Mutations in an antibody Fv modelled against a DUF86 protein

The target was a DUF86 domain-containing protein from Bacteroidota, possibly a single domain of it. Its site was a largely helical surface with one short loop, mixing charged and hydrophobic side chains.

Target sequence: MADDIKKFLQDILTCVVSIDIHLQNKRDYNLYTSNITIQRTVERELEIIGEAMNRVLLLKPDIEISFARIIVDLRNKVIHAYDAVNNDSIWKIIIKDIPILKAEVEALLKK

Starting Fv: VH: QVQLQQSGTELMRPGASVKISCKAFGYTSTSSFINWMKQRPGQGLDWIGYINEDYDLLTNNRKFKGKATLTVDRSSSTAYMELSSLTSEDSAVYYCARERKSRGAFAYWGQGTLVTVSA VL: DIVLTQSPTYLAVSLGQRATISCRASESLSDYDLLNVHWYQQKPGQPPKLLIYRLKVLQSGIPARFSGSGSRTDFTLTINPVETDDVATYYCQQFKNNIWTFGSGTKLEIK

Modelled complex:
């Protein structure tokens, strides 16, 4: 695996771990929705993940990493719409997609 | 191995509405984005819009706003598109498609539903 | 909305020769936008079939004689060598600003 791809995959993993830390390693929906600082931080981490994912895909476009499109689509809606980012949609990403992404990235890095 | 099966041919009169179904079979790791396309005879593909039931995302092409309404019944794994106020310009084959799990290409297509609108 | 213009509209190629199909975008696409450039084949009475995704990646089950390339506004599908099974209409596709658009289409025939 090229060193540039490993770097971006490591950046993704770092951001995934950072999300867990900011959520205090809890699956507490009410904590997330009542705390704007946590929300802003998670949104930023997801944006960094999306950028790193795009860079991986540019270098190796046949790589199969799930859910990059969902993260980009959510970011685009925030940029081009006046509506706030939907906390329910972000929470679904955190609960469902981030663990899968973590496992996929860890598997790729072991090669 | 996702398979998409669409409802059958519709023969309609002007002014009516029609609802086309697209049922998914199989459960692989595919995207939940379901896209709809229109193709008039001998012509290219027009993208109508997409819906993603898992994240409550819906985007319609402005060209079809007020014409096409996209919904999903999660319990039956069936997506629907309703066309309202039909005219002869709505006579076409309509396709549903699901995207690849990682990035956007339409890898899985329904067989198409022919809608014919005649006086 | 981005308009994709394909050329030629009709292409006649001898068996065993190279076919080149061009697709031009009305706006320049960024490196990230190119990850959403895709190619489809459609035979009469059938739905389109994905050939090439992310500009240049061959879809599973598609012969290696199909290839894709391009940058910015100009994208190319190459079929080399052309076989009788390749008689079909070909469409390019792109995604930008949450809008999918398809190219105008190129009908390939055998001389």
């Amino acid at each position: 695996m090229a060193d540039d791809i490993k770097k971006f995959l490591q950046d993704i993993l770092t951001c995934v771990v950072s999300i867990d830390i900011h959520l205090q390693n809890k699956r507490d929906y009410n904590l997330y929705t009542s705390n704007i600082t946590i929300q802003r931080t998670v949104e930023r981490e997801l944006e960094i993940i999306g950028e790193a994912m795009n860079r991986v895909l540019l270098l190796k476009p046949d790589i199969e990493i799930s859910f990059a499109r969902i993260i980009v689509d959510l970011r685009n809606k925030v940029i081009h719409a006046y509506d706030a980012v939907n906390n329910d949609s972000i929470w679904k990403i955190i609960i469902k997609d981030i663990p899968i992404l973590k496992a996929e990235v860890e598997a790729l890095l072991k090669k | 191995q996702v398979q998409l099966q669409q409802s059958g041919t519709e023969l309609m009169r002007p002014g009516a509405s029609v609802k086309i179904s697209c049922k998914a079979f199989g459960y692989t790791s595919t995207s939940s984005f379901i896209n709809w396309m229109k193709q008039r005879p001998g012509q290219g593909l027009d993208w109508i819009g997409y819906i993603n039931e898992d994240y409550d995302l819906l985007t319609n092409n402005r060209k079809f706003k007020g014409k096409a309404t996209l919904t999903v019944d999660r319990s039956s794994s069936t997506a629907y598109m309703e066309l309202s106020s039909l005219t002869s310009e709505d006579s076409a084959v309509y396709y549903c498609a699901r995207e690849r799990k990682s990035r956007g290409a339409f890898a899985y297509w329904g067989q198409g539903t022919l809608v014919t609108v005649s006086a | 909305d981005i308009v994709l213009t394909q050329s030629p509209t009709y292409l006649a190629v001898s068996l065993g020769q190279r076919a080149t199909i061009s697709c031009r975008a009305s706006e320049s696409l960024s490196d990230y936008d190119l990850l959403n450039v895709h190619w489809y084949q459609q035979k009469p009475g059938q739905p389109p079939k994905l050939l090439i995704y992310r500009l240049k990646v061959l879809q599973s089950g598609i012969p290696a004689r199909f290839s894709g390339s391009g940058s910015r506004t100009d994208f190319t599908l190459t079929i080399n060598p052309v076989e009788t099974d390749d008689v079909a209409t070909y469409y390019c596709q792109q995604f930008k600003n949450n809008i999918w658009t398809f190219g105008s289409g190129t009908k390939l025939e055998i001389k």

Each reported effect rests on a predicted structure, and structures and effects alike were computed, not measured. Numbering is sequential along each chain; antibody residues are marked VH or VL, and unmarked residues belong to the target. Each mutant was built on and compared with the template, the best design up to that point.

1. In VH S102G + VL N98D, the CDR-H3 serine had hydrogen-bonded to Glu64, while the CDR-L3 asparagine had only grazed Asp73 and Lys77. The pair was predicted to be helpful and became the template. VH Gly102 formed a backbone-to-backbone hydrogen bond with Phe67, whereas VL Asp98 made no persistent contact. Glycine may have let the loop approach more closely, although neither mutation was tested alone.

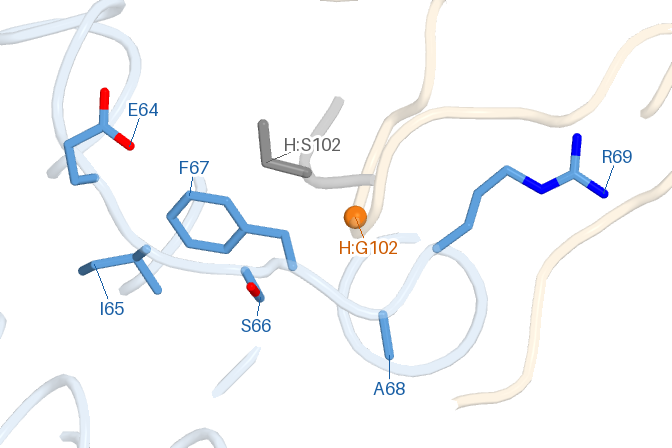
VH S102G near Glu64 and Phe67, with old side chains in gray, new ones in orange and target residues in blue. The close-ups each come from a single predicted structure, whose polar contacts are dashed; the text counts only contacts that most of the models share.

2. VL F95V replaced a CDR-L3 ring that lay against Arg69. It was computed to be strongly unfavorable, and no reliable binding mode emerged. Valine was perhaps too short to fill the ring's space in this template.

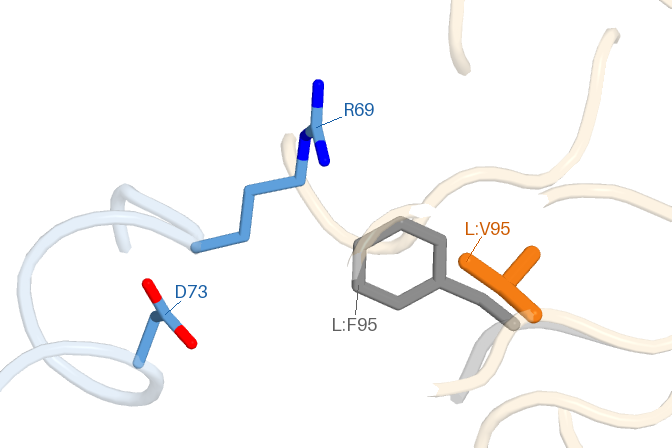
VL F95V beside Arg69 and Asp73.

3. VH L57I + VH K101R + VL R54F altered a CDR-H2 leucine on Ile70, a CDR-H3 lysine on Ser66, and a CDR-L2 arginine that touched Leu57 and hydrogen-bonded to the Pro61 backbone. The combination was predicted to be very harmful, leaving the complex poorly defined. Phenylalanine cannot donate the arginine's hydrogen bond, which offered one possible explanation.

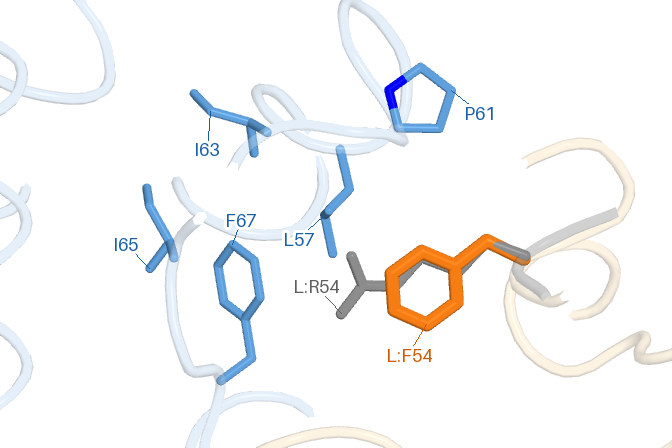
VL R54F, overlaid on the template's pose, near Leu57, Pro61 and Ile63.

4. VH R103T removed a CDR-H3 arginine that hydrogen-bonded to Asn54, rested on Val72 and formed a salt bridge with Asp73. The mutation was computed to be favorable and was carried forward. The threonine only brushed Arg69, against which VL Trp100 now packed in place of VH Phe33. The lost contacts did not explain the gain; removing a bulky positive group near Arg69 may have outweighed them.

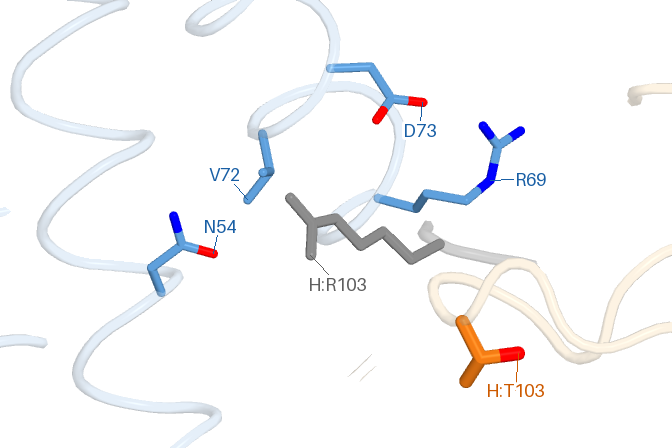
VH R103T among Asn54, Arg69, Val72 and Asp73.

5. VH S31R + VH Y55L + VL D31W changed a CDR-H1 serine on Phe67, a CDR-L1 aspartate on Leu58, and a CDR-H2 tyrosine that contacted Ile70, Lys92 and Ile93 and hydrogen-bonded to Asp97 and, through the backbone, Ser89. This mutant was predicted to be severely harmful and could not be placed with confidence. Losing the tyrosine's ring and hydroxyl was a plausible cause, as was crowding by the two larger residues.

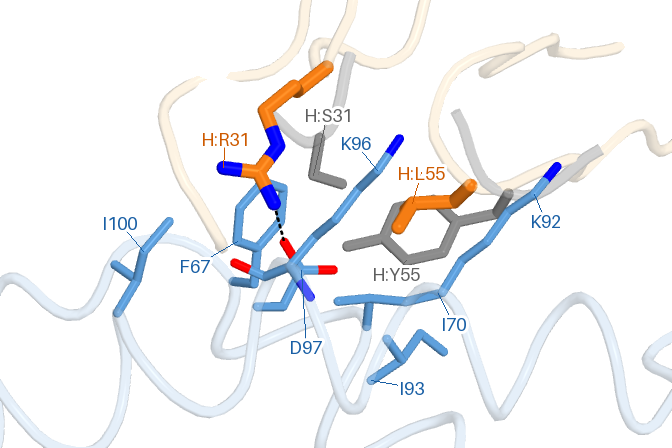
VH Y55L and VH S31R near Phe67, Ile70, Ile93 and Asp97.

6. For VH S31D + VH E99I, the original serine touched Phe67, and the CDR-H3 glutamate packed against Arg69 in a salt bridge. The computed effect was highly unfavorable, with no dependable arrangement of the complex. Isoleucine could not pair with the charge of Arg69, though the new aspartate may also have contributed.

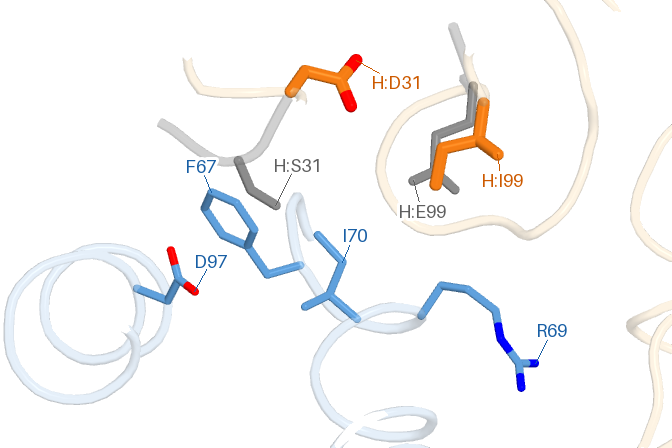
VH S31D and VH E99I near Phe67 and Arg69.

7. VH L57G + VL Y53I affected two peripheral residues: the leucine now only skirted Lys77 and Ser89, and the framework tyrosine lightly touched Pro61, Asp62 and Glu64. Together they were predicted to be very harmful, and the docking became uncertain. Such faint contacts did not account for this, so one or both residues may have supported the antibody's own loops.

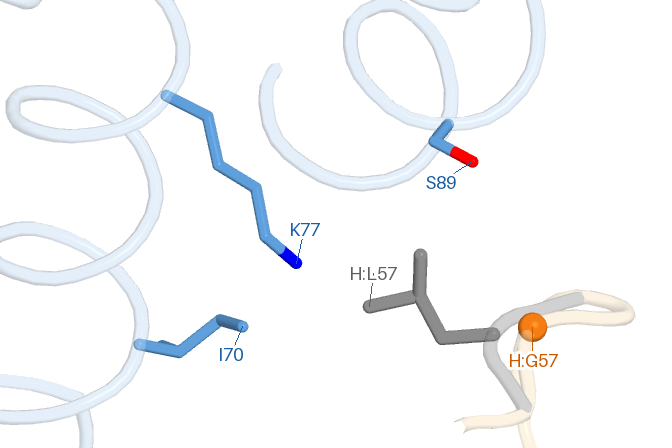
VH L57G, superposed on the template's pose, near Ile70, Lys77 and Ser89.

8. VH F33Y + VL D31P + VL Y32R involved a CDR-H1 phenylalanine on Ile70 and two CDR-L1 residues on Leu58, of which the tyrosine also touched Asn54 and hydrogen-bonded to Glu51. Computed to be favorable, this mutant became the template. VH Tyr33 spanned Arg69, Ile70 and Asp73 and hydrogen-bonded to the last, as did VH Tyr50, while VH Gly102 lost backbone bonds to Ser66 and Arg69. VL Pro31 stayed on Leu58, and VL Arg32 on Asn54, close to the like-charged Arg75. The bonds to Asp73 may have helped, but no mutation was isolated.

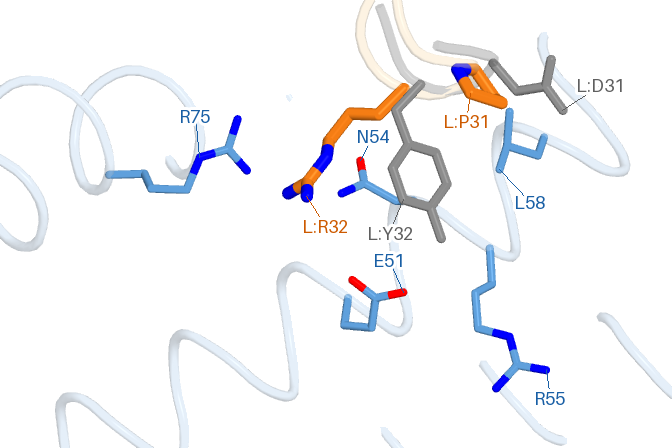
VL Y32R and VL D31P near Glu51, Asn54, Leu58 and Arg75.

9. VH K101R + VH G104T modified CDR-H3, where the lysine lay on Ser66 and the glycine scarcely reached Arg69. The pair was predicted to be helpful and was retained. VH Arg101 kept the Ser66 contact, and VH Thr104 packed against Arg69, possibly filling space that glycine had left empty. Credit could not be divided between them.

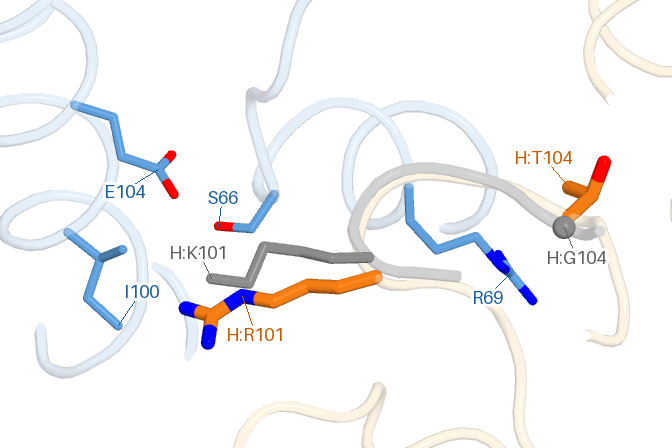
VH K101R and VH G104T near Ser66, Arg69 and Glu104.

10. VH L58M + VH T104N exchanged a CDR-H2 leucine with no lasting target contact and the threonine on Arg69. The result was computed to be unfavorable. The methionine also stayed clear, and the asparagine still touched Arg69, so the contacts left the decline unexplained. Threonine's branched shape may have fitted better.

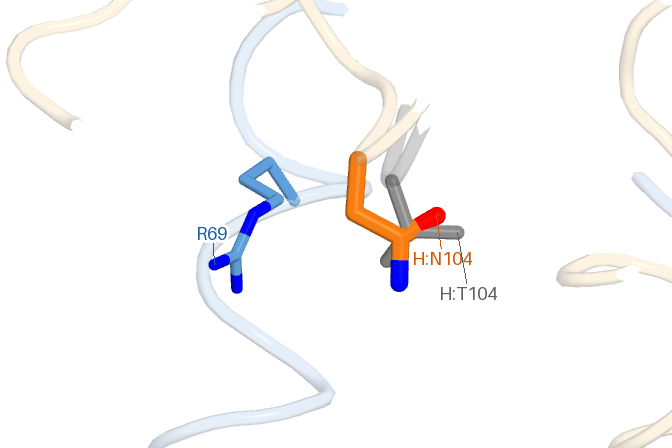
VH T104N beside Arg69.

11. VH D56L + VH R101G + VL F95I replaced a CDR-H2 aspartate at the edge of Lys92, the arginine on Ser66, and the phenylalanine, which now rested on Val72. The set was predicted to be harmless but no better, so the template stood. None of the new residues held a target contact, although VH Thr104 reached Val72 and VL Asp98 traded proximity to Asp73 for contact with Asn76. The old contacts were apparently dispensable or compensated.

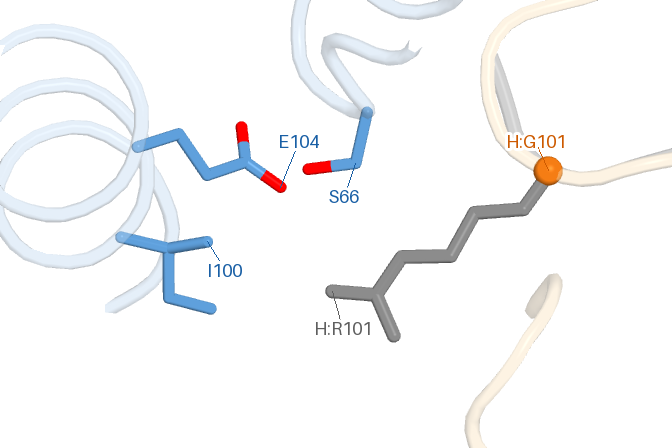
VH R101G near Ser66, Ile100 and Glu104.

12. VH E99Y substituted the glutamate salt-bridged to Arg69. This single mutation was computed to be strongly unfavorable. The tyrosine still packed on Arg69, but without the salt bridge, and a new one between VL Asp98 and Lys77 did not make up the loss. As with isoleucine in mutant 6, the likely deficit was the negative charge.

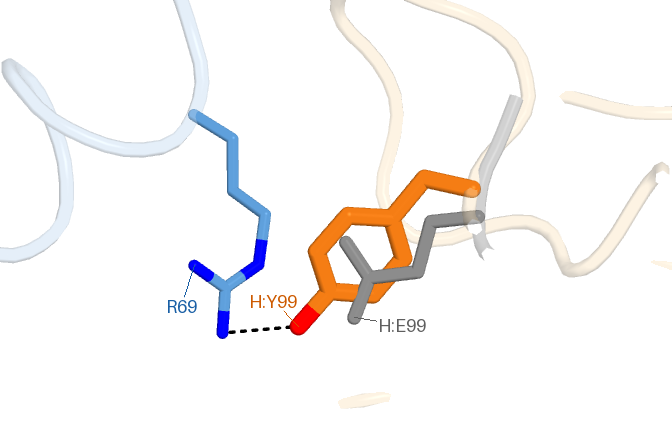
VH E99Y beside Arg69.

13. VH Y55G deleted the side chain that lay on Lys92 and Ile93 and hydrogen-bonded to Asp97. The predicted harm was large. The glycine made no sustained contact, and the bond between VH Tyr33 and Asp73 also disappeared. The tyrosine therefore seemed to anchor this side of the interface, consistent with mutant 5.

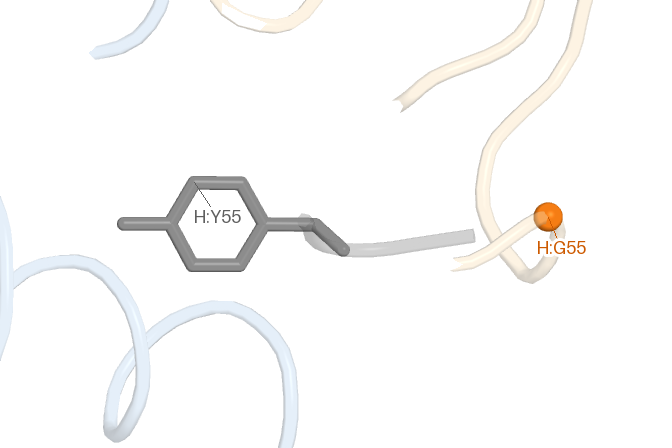
VH Y55G, with the template overlaid on the mutant's pose and no target residue near enough to draw.

14. VH R101Y replaced the arginine resting on Ser66 and was computed to be unfavorable. The tyrosine kept that contact and added hydrogen bonds to Ser66 and Glu104, so the contacts did not explain the result. Since glycine had been tolerated in mutant 11, an awkward fit of the rigid ring seemed likelier than a need for positive charge.

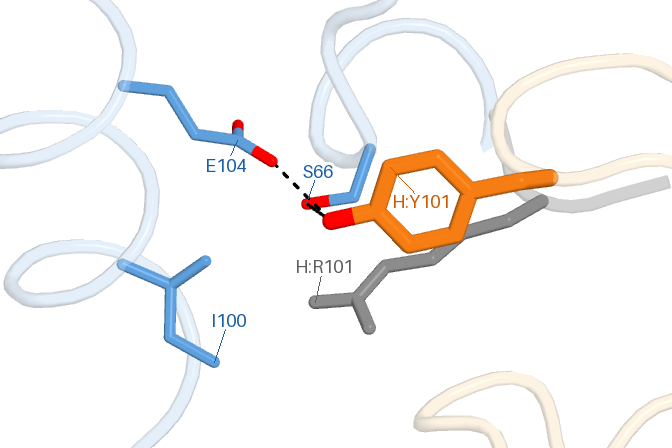
VH R101Y near Ser66, Ile100 and Glu104.

15. VL F95L exchanged the ring on Val72 for an aliphatic side chain. It was predicted to be harmless, without gain, and was not adopted. The leucine only grazed Val72. Aromaticity thus appeared unnecessary here; the poor result with valine may have reflected its smaller size or the earlier template.

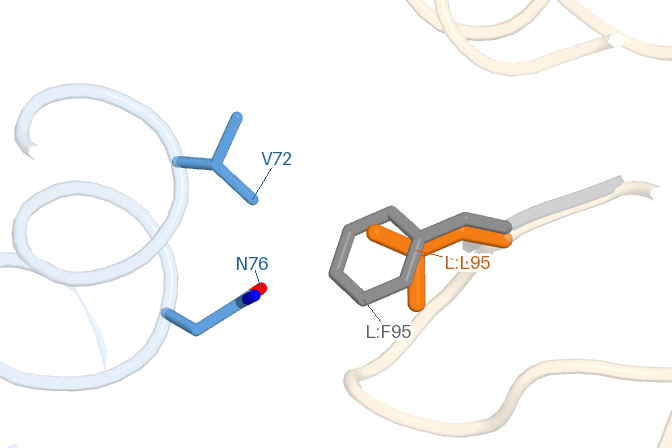
VL F95L near Val72 and Asn76.

16. VH N52Y + VL V57L changed a CDR-H2 asparagine lacking a stable target contact and a CDR-L2 valine on Pro61 and Asp62. The pair was computed to be highly unfavorable. The tyrosine reached Ile70, and the leucine retained both of the valine's contacts. Either larger side chain may have caused crowding, but the contacts did not settle this.

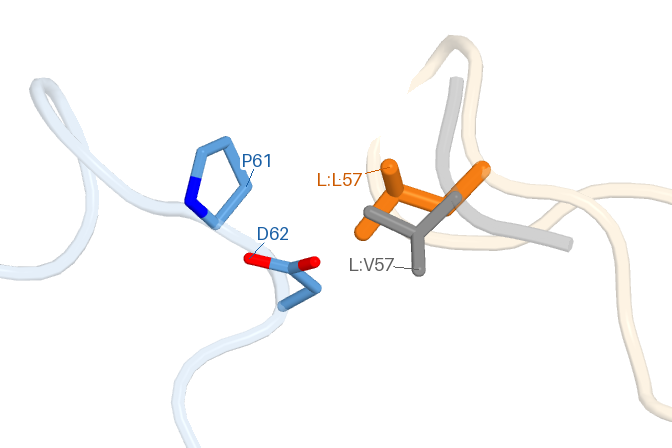
VL V57L beside Pro61 and Asp62.

The best design was mutant 9, which carried VH F33Y + K101R + S102G + R103T + G104T and VL D31P + Y32R + N98D. Its interface was confidently modelled and predicted to be far better than the starting one.

Final Fv: VH: QVQLQQSGTELMRPGASVKISCKAFGYTSTSSYINWMKQRPGQGLDWIGYINEDYDLLTNNRKFKGKATLTVDRSSSTAYMELSSLTSEDSAVYYCARERRGTTAFAYWGQGTLVTVSA VL: DIVLTQSPTYLAVSLGQRATISCRASESLSPRDLLNVHWYQQKPGQPPKLLIYRLKVLQSGIPARFSGSGSRTDFTLTINPVETDDVATYYCQQFKNDIWTFGSGTKLEIK

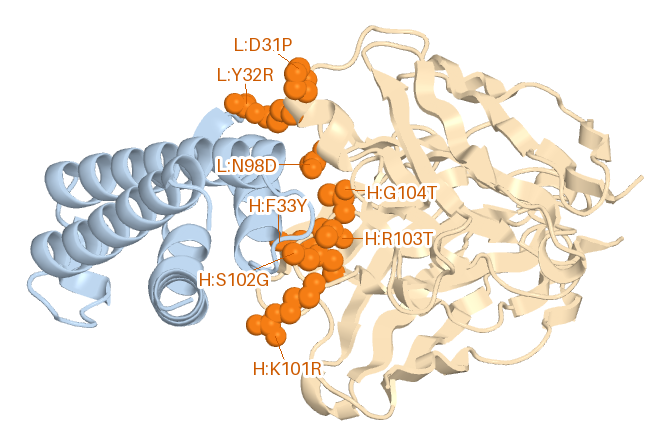
The final complex, with the target in pale blue, the Fv in pale orange and side chains differing from the start as orange spheres.

The predictions most clearly favored an acidic residue at VH 99, paired with Arg69, and a tyrosine at VH 55, covering Lys92 and Ile93 and bonding to Asp97. They also favored threonine over arginine at VH 103 and, within combined mutants, glycine at VH 102, threonine at VH 104 and a tyrosine at VH 33 directed at Asp73. The modelled interface was further supported by salt bridges from VH Asp54 to Lys96 and VH Arg100 to Glu64, neither varied, and by VL Arg54 bonding to the Pro61 and Ile63 backbone. VL 95 accepted phenylalanine, leucine or, in combination, isoleucine. The predictions argued against neutralizing VH 99, shrinking VH 55, placing tyrosine at VH 101 or enlarging VH 52 and VL 57 together, and, in an early template, against valine at VL 95.